The target was the cobalamin biosynthesis protein CbiX from a Planctomycetota bacterium.

Target sequence: MLGILLVDHGSRRAEANAQLDDMAARVARLLPPGTPLATAHLDVCAPTIADGIAVLLARGCDELRVLLYFLSDGRHVREDIPGLVRAALAAHPQVRWSMGGALGPDDVLAQLMLARAGITPASSPP

Starting nanobody, numbered sequentially: QVQLQESGGGLVQAGGSLRVSCAASGRTSGIKEMAWFRQAPGKEREFLAAMLSRSLTKYGDSVRGRFTISRDYAKNSVDLQLDGLRPEDTAVYYCAADRAIILSSSASSYLYWGQGTQVTVSS

Structure prediction before any mutation:
């Protein structure tokens, strides 16, 4: 069974961490109904990556997909998050997992930035 | 463990309204989704609504427009406002919760359940 782990950096601000929950709900609406989705923070606060993985394992997930709420590739994306996922799955070698990339750069993200500023794009490329 | 307690059920005339509430206690940190189901005699549990975030909800088709889910973050409770009640809404109303976001209409997808509150709608 496929489980989704959505990861951000984490924040001391509760309102910033609540935004990850909102994003998780939005992602869940785009998935097949009943696909379990857990959230995790890389640092700062719970739930940790280990906590989020534990939620998915308790539901019988044997395949995990990690989604990154990070704008760019950096040490966290390339090294820290994969390392923490591998550590959390060390006792579960039967569980397969993979990770998506950072959100940007991407044309969809550029279009969103313009829309948020109220700027109509000059054209819509194919 | 998470413990869920429903309240606010009772007897009401057709066309009337009730508000049912679900309070969570115990180890409630990490609860991500709370939902309402109901079960009429001889029927399976039916999905009514789920609350996922401050801005995101899901409703069952049979109750869309009549029932409204809301969350009281200060009390860590989830309420379901039942408007335009009909005799076929007579059921035990159950609260459910999970630490994952599920968005399922299936009762088997939820791990934590309350004991239910009876709503009876007279004609």
């Amino acid at each position: 069974m496929l489980g989704i782990l959505l990861v951000d950096h984490g924040s001391r601000r509760a309102e910033a961490n609540a935004q990850l929950d909102d994003m998780a709900a939005r992602v869940a609406r785009l998935l097949p109904p009943g696909t379990p989705l857990a959230t995790a923070h890389l640092d700062v606060c719970a739930p940790t990556i280990a906590d989020g993985i534990a939620v998915l394992l308790a539901r019988g997930c044997d395949e995990l997909r990690v989604l990154l709420y990070f704008l760019s590739d950096g040490r966290h994306v390339r090294e820290d998050i994969p390392g923490l996922v591998r550590a959390a799955l060390a006792a579960h070698p039967q569980v397969r997992w993979s990770m998506g990339g950072a959100l940007g750069p991407d044309d969809v993200l550029a279009q969103l930035m313009l829309a948020r500023a109220g700027i109509t794009p000059a054209s819509s490329p194919p | 463990q998470v413990q869920l307690q429903e309240s606010g059920g009772g007897l009401v005339q057709a066309g009337g309204s009730l508000r049912v509430s679900c309070a969570a206690s115990g180890r409630t940190s990490g609860i991500k989704e709370m939902a309402w189901f109901r079960q009429a005699p001889g029927k399976e549990r039916e999905f009514l609504a789920a609350m996922l975030s401050r801005s995101l909800t899901k409703y069952g088709d049979s109750v869309r427009g009549r029932f409204t889910i809301s969350r009281d973050y200060a009390k860590n409770s989830v309420d379901l406002q039942l408007d335009g009640l009909r005799p076929e809404d007579t059921a035990v109303y159950y609260c459910a919760a999970d630490r994952a976001i599920i968005l399922s209409s299936s009762a088997s997808s939820y791990l934590y359940w309350g004991q239910g509150t009876q709503v009876t709608v007279s004609s």

All structures and binding effects described here were inferred by computation, not observed in experiments.

## Variant 1: CDR3

For the Asp98Leu variant, predicted binding to the target probably deteriorated. The mutation replaced a negative charge with a hydrophobic side chain. Neither this variant nor the starting nanobody could be placed reliably on the target, so contacts offered no explanation. The starting design remained the current lead.

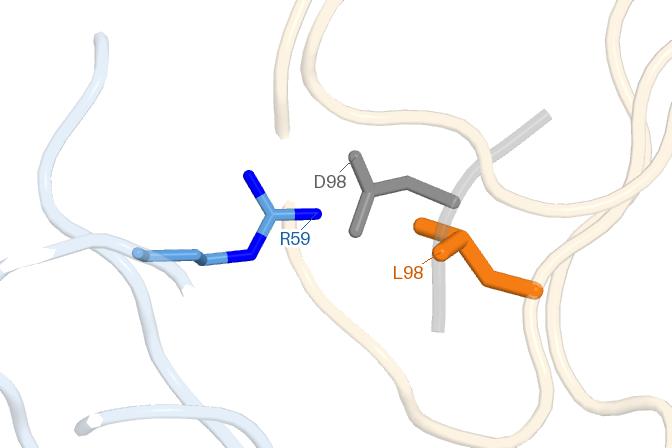
Asp98Leu near target Arg59, with the old side chain gray, the new one orange and target residues blue. Each close-up shows one of several predicted models, with close polar atoms joined by dashes; the text goes by what most predictions agree on, which may be fewer bonds.

## Variant 2: CDR2 and CDR3

The Arg54Lys/Leu56Ile/Ile101Ser/Ser109Ile variant, modelled with the target, was seemingly a weaker binder. Its CDR2 substitutions were conservative, while CDR3 lost one hydrophobic side chain and gained another. The binding mode stayed uncertain, leaving the cause unknown, and the mutations were dropped.

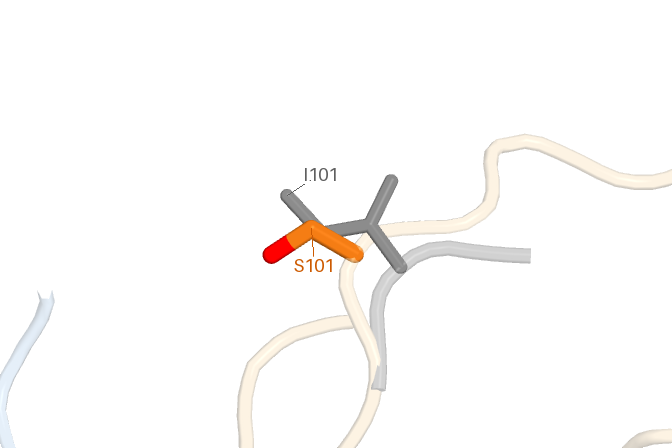
Ile101Ser, with the old binder laid onto the new pose and no target residue close enough to draw.

## Variant 3: CDR1 and CDR3

Following Gly30Ser/Lys32Phe/Ala100Leu/Leu111Asp, the complex showed impaired predicted binding. Again no dependable pose emerged, and none of the four mutations could be singled out. The starting design was retained.

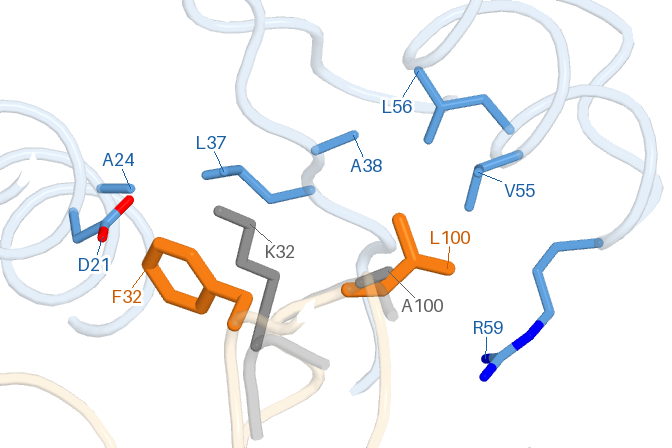
Ala100Leu and Lys32Phe, with target Asp21, Ala24, Leu37, Ala38, Val55, Leu56 and Arg59.

## Variant 4: CDR3

Leu103Tyr was likely an improvement in computed binding, and the nanobody now adopted a well-defined pose. Tyr103 lay against Ala28 and Arg29 on a target helix. An aromatic ring can cover a small alanine and the long stem of an arginine, which may have helped anchor the loop. This variant became the current lead.

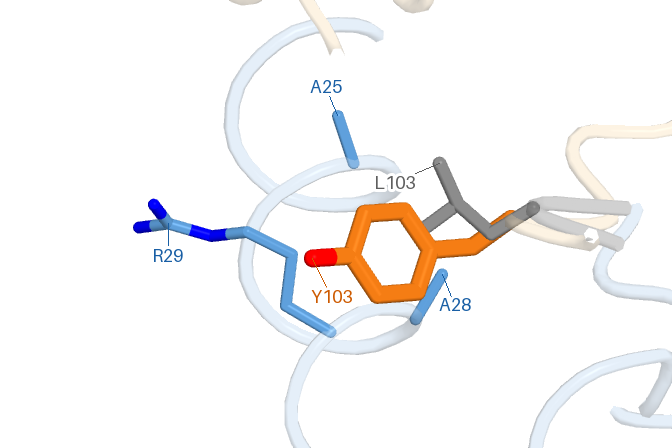
Leu103Tyr beside target Ala25, Ala28 and Arg29.

## Variant 5: CDR2 and CDR3

Ser55Asp/Leu56Pro/Ser104Asn appeared to impair modelled binding severely. In the current lead, binder Ser55 hydrogen-bonded to target Asp22, binder Leu56 rested on target Ala25 and Arg26, and binder Ser104 grazed target Gly34. The variant had no reliable pose and was discarded. Plausibly, the new aspartate repelled Asp22, or proline distorted CDR2.

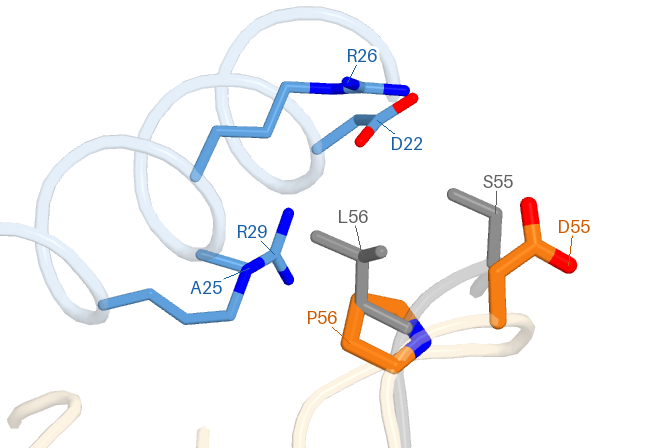
Leu56Pro and Ser55Asp facing target Asp22, Ala25, Arg26 and Arg29.

## Variant 6: CDR2

For Ser53His/Ser55Leu/Leu56Pro, predicted binding probably deteriorated sharply. Both binder serines had hydrogen-bonded to target Asp22, and replacing them removed two small hydroxyl groups well suited to a carboxylate. The pose became uncertain, although proline, shared with the previous variant, could also have been responsible. The current lead stood.

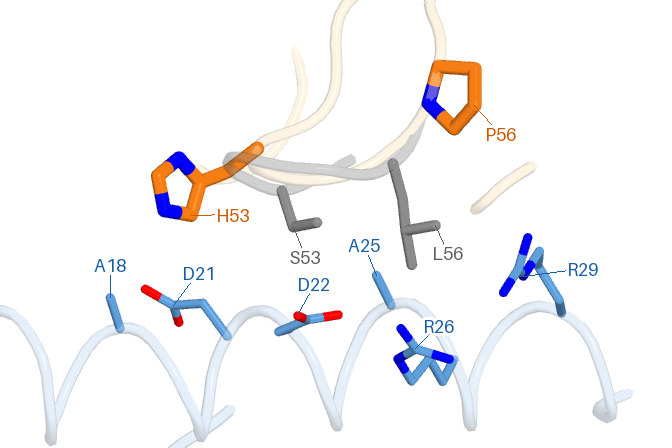
Ser53His and Leu56Pro, with target Ala18, Asp21, Asp22, Ala25, Arg26 and Arg29.

## Variant 7: CDR2 and CDR3

The modelled Ser55Ala/Ile101Val/Ser109Gly variant was seemingly a much weaker binder. Each mutation trimmed a contacting residue. Ser55 had bonded to target Asp22, and Ser109 had made a backbone hydrogen bond to target Arg59. Ile101 had touched target Ala24 and paired, backbone to backbone, with the target's strand at Leu37. Small losses may have added up, since no stable placement remained. The variant was dropped.

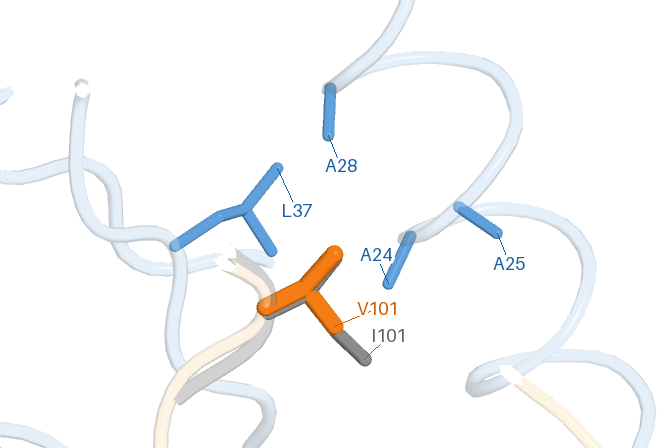
Ile101Val among target Ala24, Ala25, Ala28 and Leu37.

## Variant 8: CDR2 and CDR3

Following Ser53Phe/Arg54Tyr/Ile101Glu/Ser104Phe, predicted binding was greatly impaired and the pose could no longer be trusted. Phe53 could not reproduce serine's hydrogen bond to target Asp22, Tyr54 replaced an arginine resting on target Ala18, and Glu101 put a charge where isoleucine had met target Ala24. Any of these, or the added bulk of Phe104, might have contributed. None was kept.

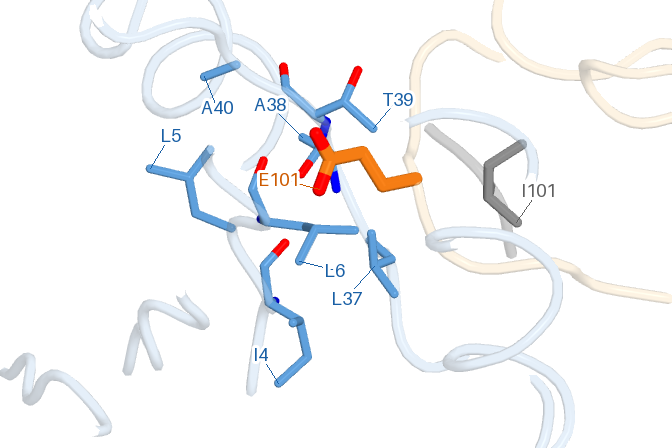
Ile101Glu laid onto the earlier design's pose, with target residues including Leu37, Ala38 and Thr39.

## Variant 9: CDR3

Arg99Gln was likely a wash for computed binding. Glutamine leaned on target Val55 just as arginine had, suggesting that this contact did not need a positive charge. The current lead kept Arg99.

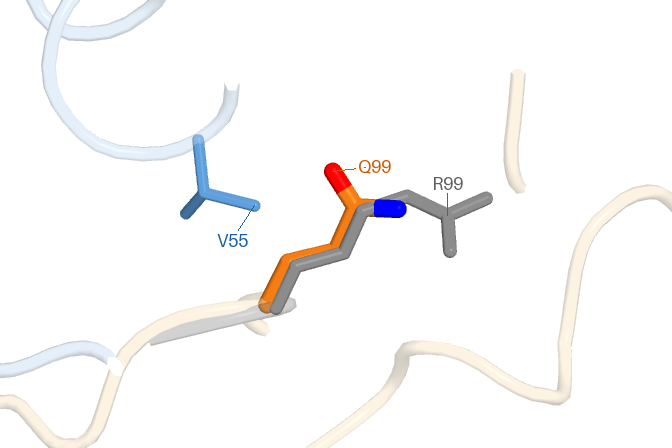
Arg99Gln next to target Val55.

## Variant 10: CDR3

Ser104Gly appeared to have little effect on predicted binding. Serine had only brushed target Gly34, and glycine made no lasting contact, so this side chain seemed dispensable. The current lead was unchanged.

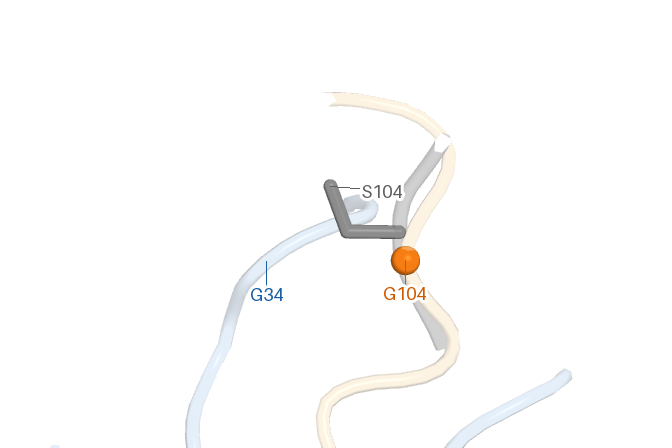
Ser104Gly near target Gly34.

## Variant 11: CDR3

For Ala100Leu/Ser104Gly/Ser109Asn, modelled binding probably improved. Ala100 had touched only target Pro36, whereas Leu100 reached target Ala38, Val55, Leu56 and Arg59, a largely hydrophobic patch between strand and helix. Asn109 only skimmed target Gly34 and Arg59, giving up serine's backbone hydrogen bond. The backbone bond to Gly34 passed from binder Ile102 to Tyr103, and binder Arg99 eased away from Val55.

Since Ser104Gly alone had been neutral, the leucine's broader packing was an attractive explanation. However, it was never tested alone, and it had not rescued variant 3, which lacked Tyr103. All three mutations entered the current lead.

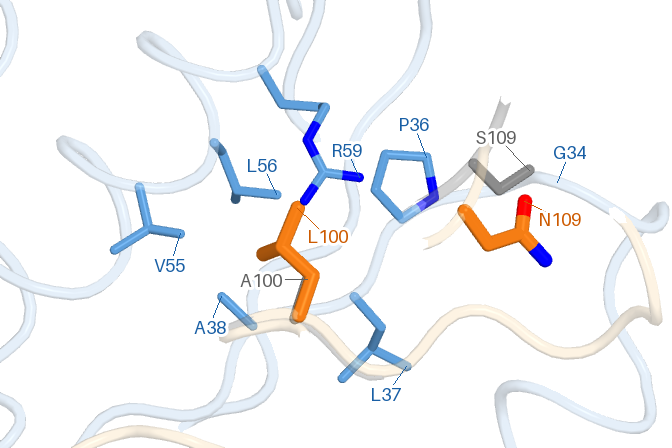
Ala100Leu and Ser109Asn, with target Gly34, Pro36, Leu37, Ala38, Val55, Leu56 and Arg59.

## Variant 12: CDR1, CDR2 and CDR3

The Glu33Met/Leu56Glu/Lys58Tyr/Arg99Leu variant, modelled in complex, was seemingly a far stronger binder. Binder Leu56 had been lying against target Ala25 and Arg29. Glu56 still covered Ala25, but also packed against target Arg26 and formed salt bridges with both arginines. Nearby, binder Leu52 gained contact with Ala25, Ser53 with target Asp21, and Thr57 made a backbone hydrogen bond to Arg29.

Position 33 made no persistent contact before or after, while Tyr58 and Leu99 merely grazed target Arg29 and Val55, respectively. Charge pairing by Glu56 was therefore the most plausible cause, though it was not isolated. This variant became the current lead.

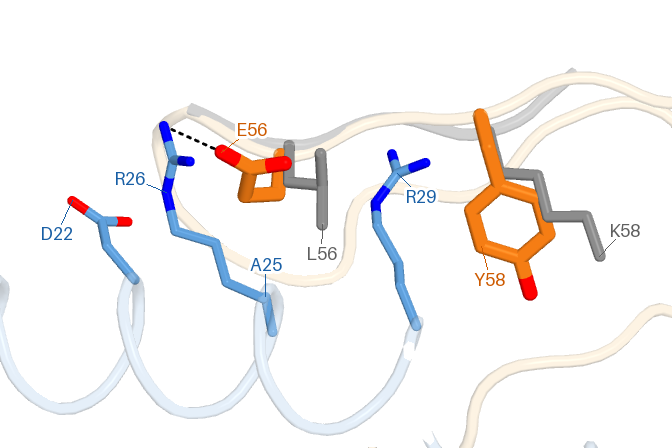
Leu56Glu and Lys58Tyr, with target Asp22, Ala25, Arg26 and Arg29.

## Variant 13: CDR2

Following Ser53Arg, predicted binding was severely impaired. Serine had nestled against target Asp21 and Asp22, hydrogen-bonding to the latter. Arginine, despite its complementary charge, hardly reached Asp21. Binder Ser55 also lost its bond to Asp22, and Glu56 lost both packing and its salt bridge with target Arg26. The long side chain probably did not fit and displaced the loop. Ser53 was retained.

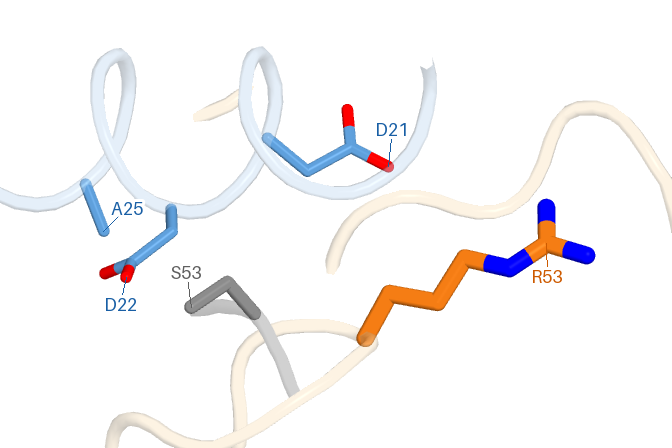
Ser53Arg beside target Asp21, Asp22 and Ala25.

## Variant 14: CDR2 and CDR3

Leu52Ile/Thr57Asp/Leu-free aromatic exchange Tyr103Trp was likely a setback for computed binding. Ile52 still touched target Ala25, and Trp103 still covered target Ala28 and Arg29, but the backbone bonds from position 103 to target Gly34 and from position 57 to Arg29 disappeared. Binder Ser53 also left target Asp21 and Asp22. A new salt bridge from binder Arg54 to Asp21, and added packing of Leu99 on target Val55 and Leu100 on target Pro36, apparently did not compensate. The current lead stood.

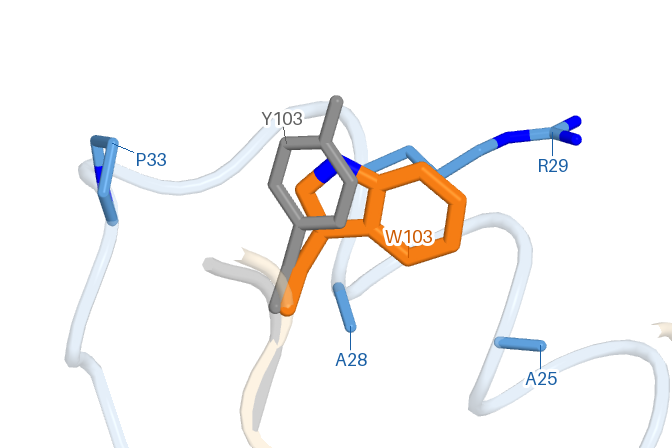
Tyr103Trp, with target Ala25, Ala28, Arg29 and Pro33.

## Variant 15: CDR2 and CDR3

Thr57Arg/Asp98Lys/Leu100Tyr/Asn109Asp appeared to impair predicted binding greatly. Arg57 lost the backbone bond to target Arg29, and the charge reversal at position 98 removed a salt bridge with target Arg59. Asp109 formed its own bridge to Arg59, and Tyr100 hydrogen-bonded to it. However, the tyrosine traded leucine's contacts with target Leu37, Ala38 and Leu56 for Pro36, suggesting a poorer fit. CDR2 also lost its links to target Asp22 through Ser55 and to Arg26 through Glu56. Despite some new packing elsewhere, the variant was discarded.

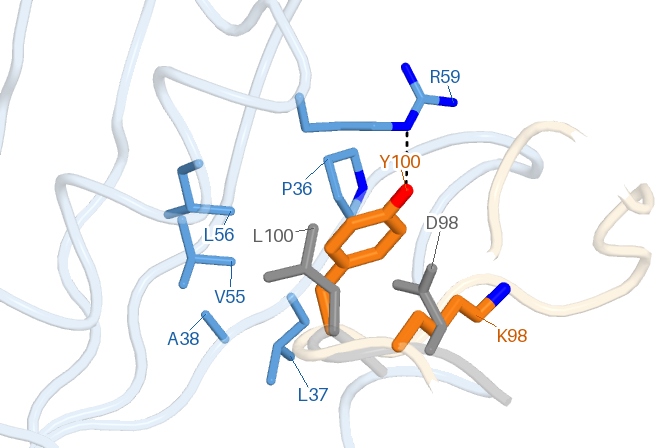
Leu100Tyr and Asp98Lys, with target Pro36, Leu37, Ala38, Val55, Leu56 and Arg59.

## What the predictions favored

Variant 12 was best overall, with a confidently modelled interface and far better predicted binding than the start. It carried Glu33Met/Leu56Glu/Lys58Tyr/Arg99Leu/Ala100Leu/Leu103Tyr/Ser104Gly/Ser109Asn.

Final sequence: QVQLQESGGGLVQAGGSLRVSCAASGRTSGIKMMAWFRQAPGKEREFLAAMLSRSETYYGDSVRGRFTISRDYAKNSVDLQLDGLRPEDTAVYYCAADLLIIYGSSASNYLYWGQGTQVTVSS

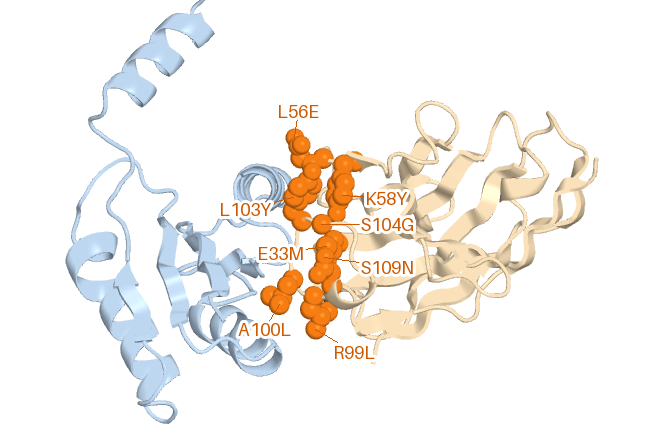
The final complex, with the target pale blue, the binder pale orange and side chains differing from the start as orange spheres.

Along the target helix spanning Ala18 to Arg29, the predictions favored small hydroxyl side chains at binder positions 53 and 55 for Asp22, an acid at 56 for Arg26 and Arg29, and tyrosine at 103 over Ala28 and Arg29. In CDR3, they favored leucine at 100 for the hydrophobic patch around target Val55, with isoleucine at 101 against target Ala24. Salt bridges from binder Lys32 to target Asp21 and binder Asp98 to target Arg59 accompanied these contacts, as did backbone bonds to target Arg29, Gly34 and Leu37. Binder positions 99 and 104 tolerated change.

The clearest thing to avoid was a bulky residue at binder position 53, even one of complementary charge. On weaker evidence from combined mutations, the predictions also disfavored proline at 56, replacing Ser55, Thr57, Asp98 or Ile101, and larger rings at 100 and 103.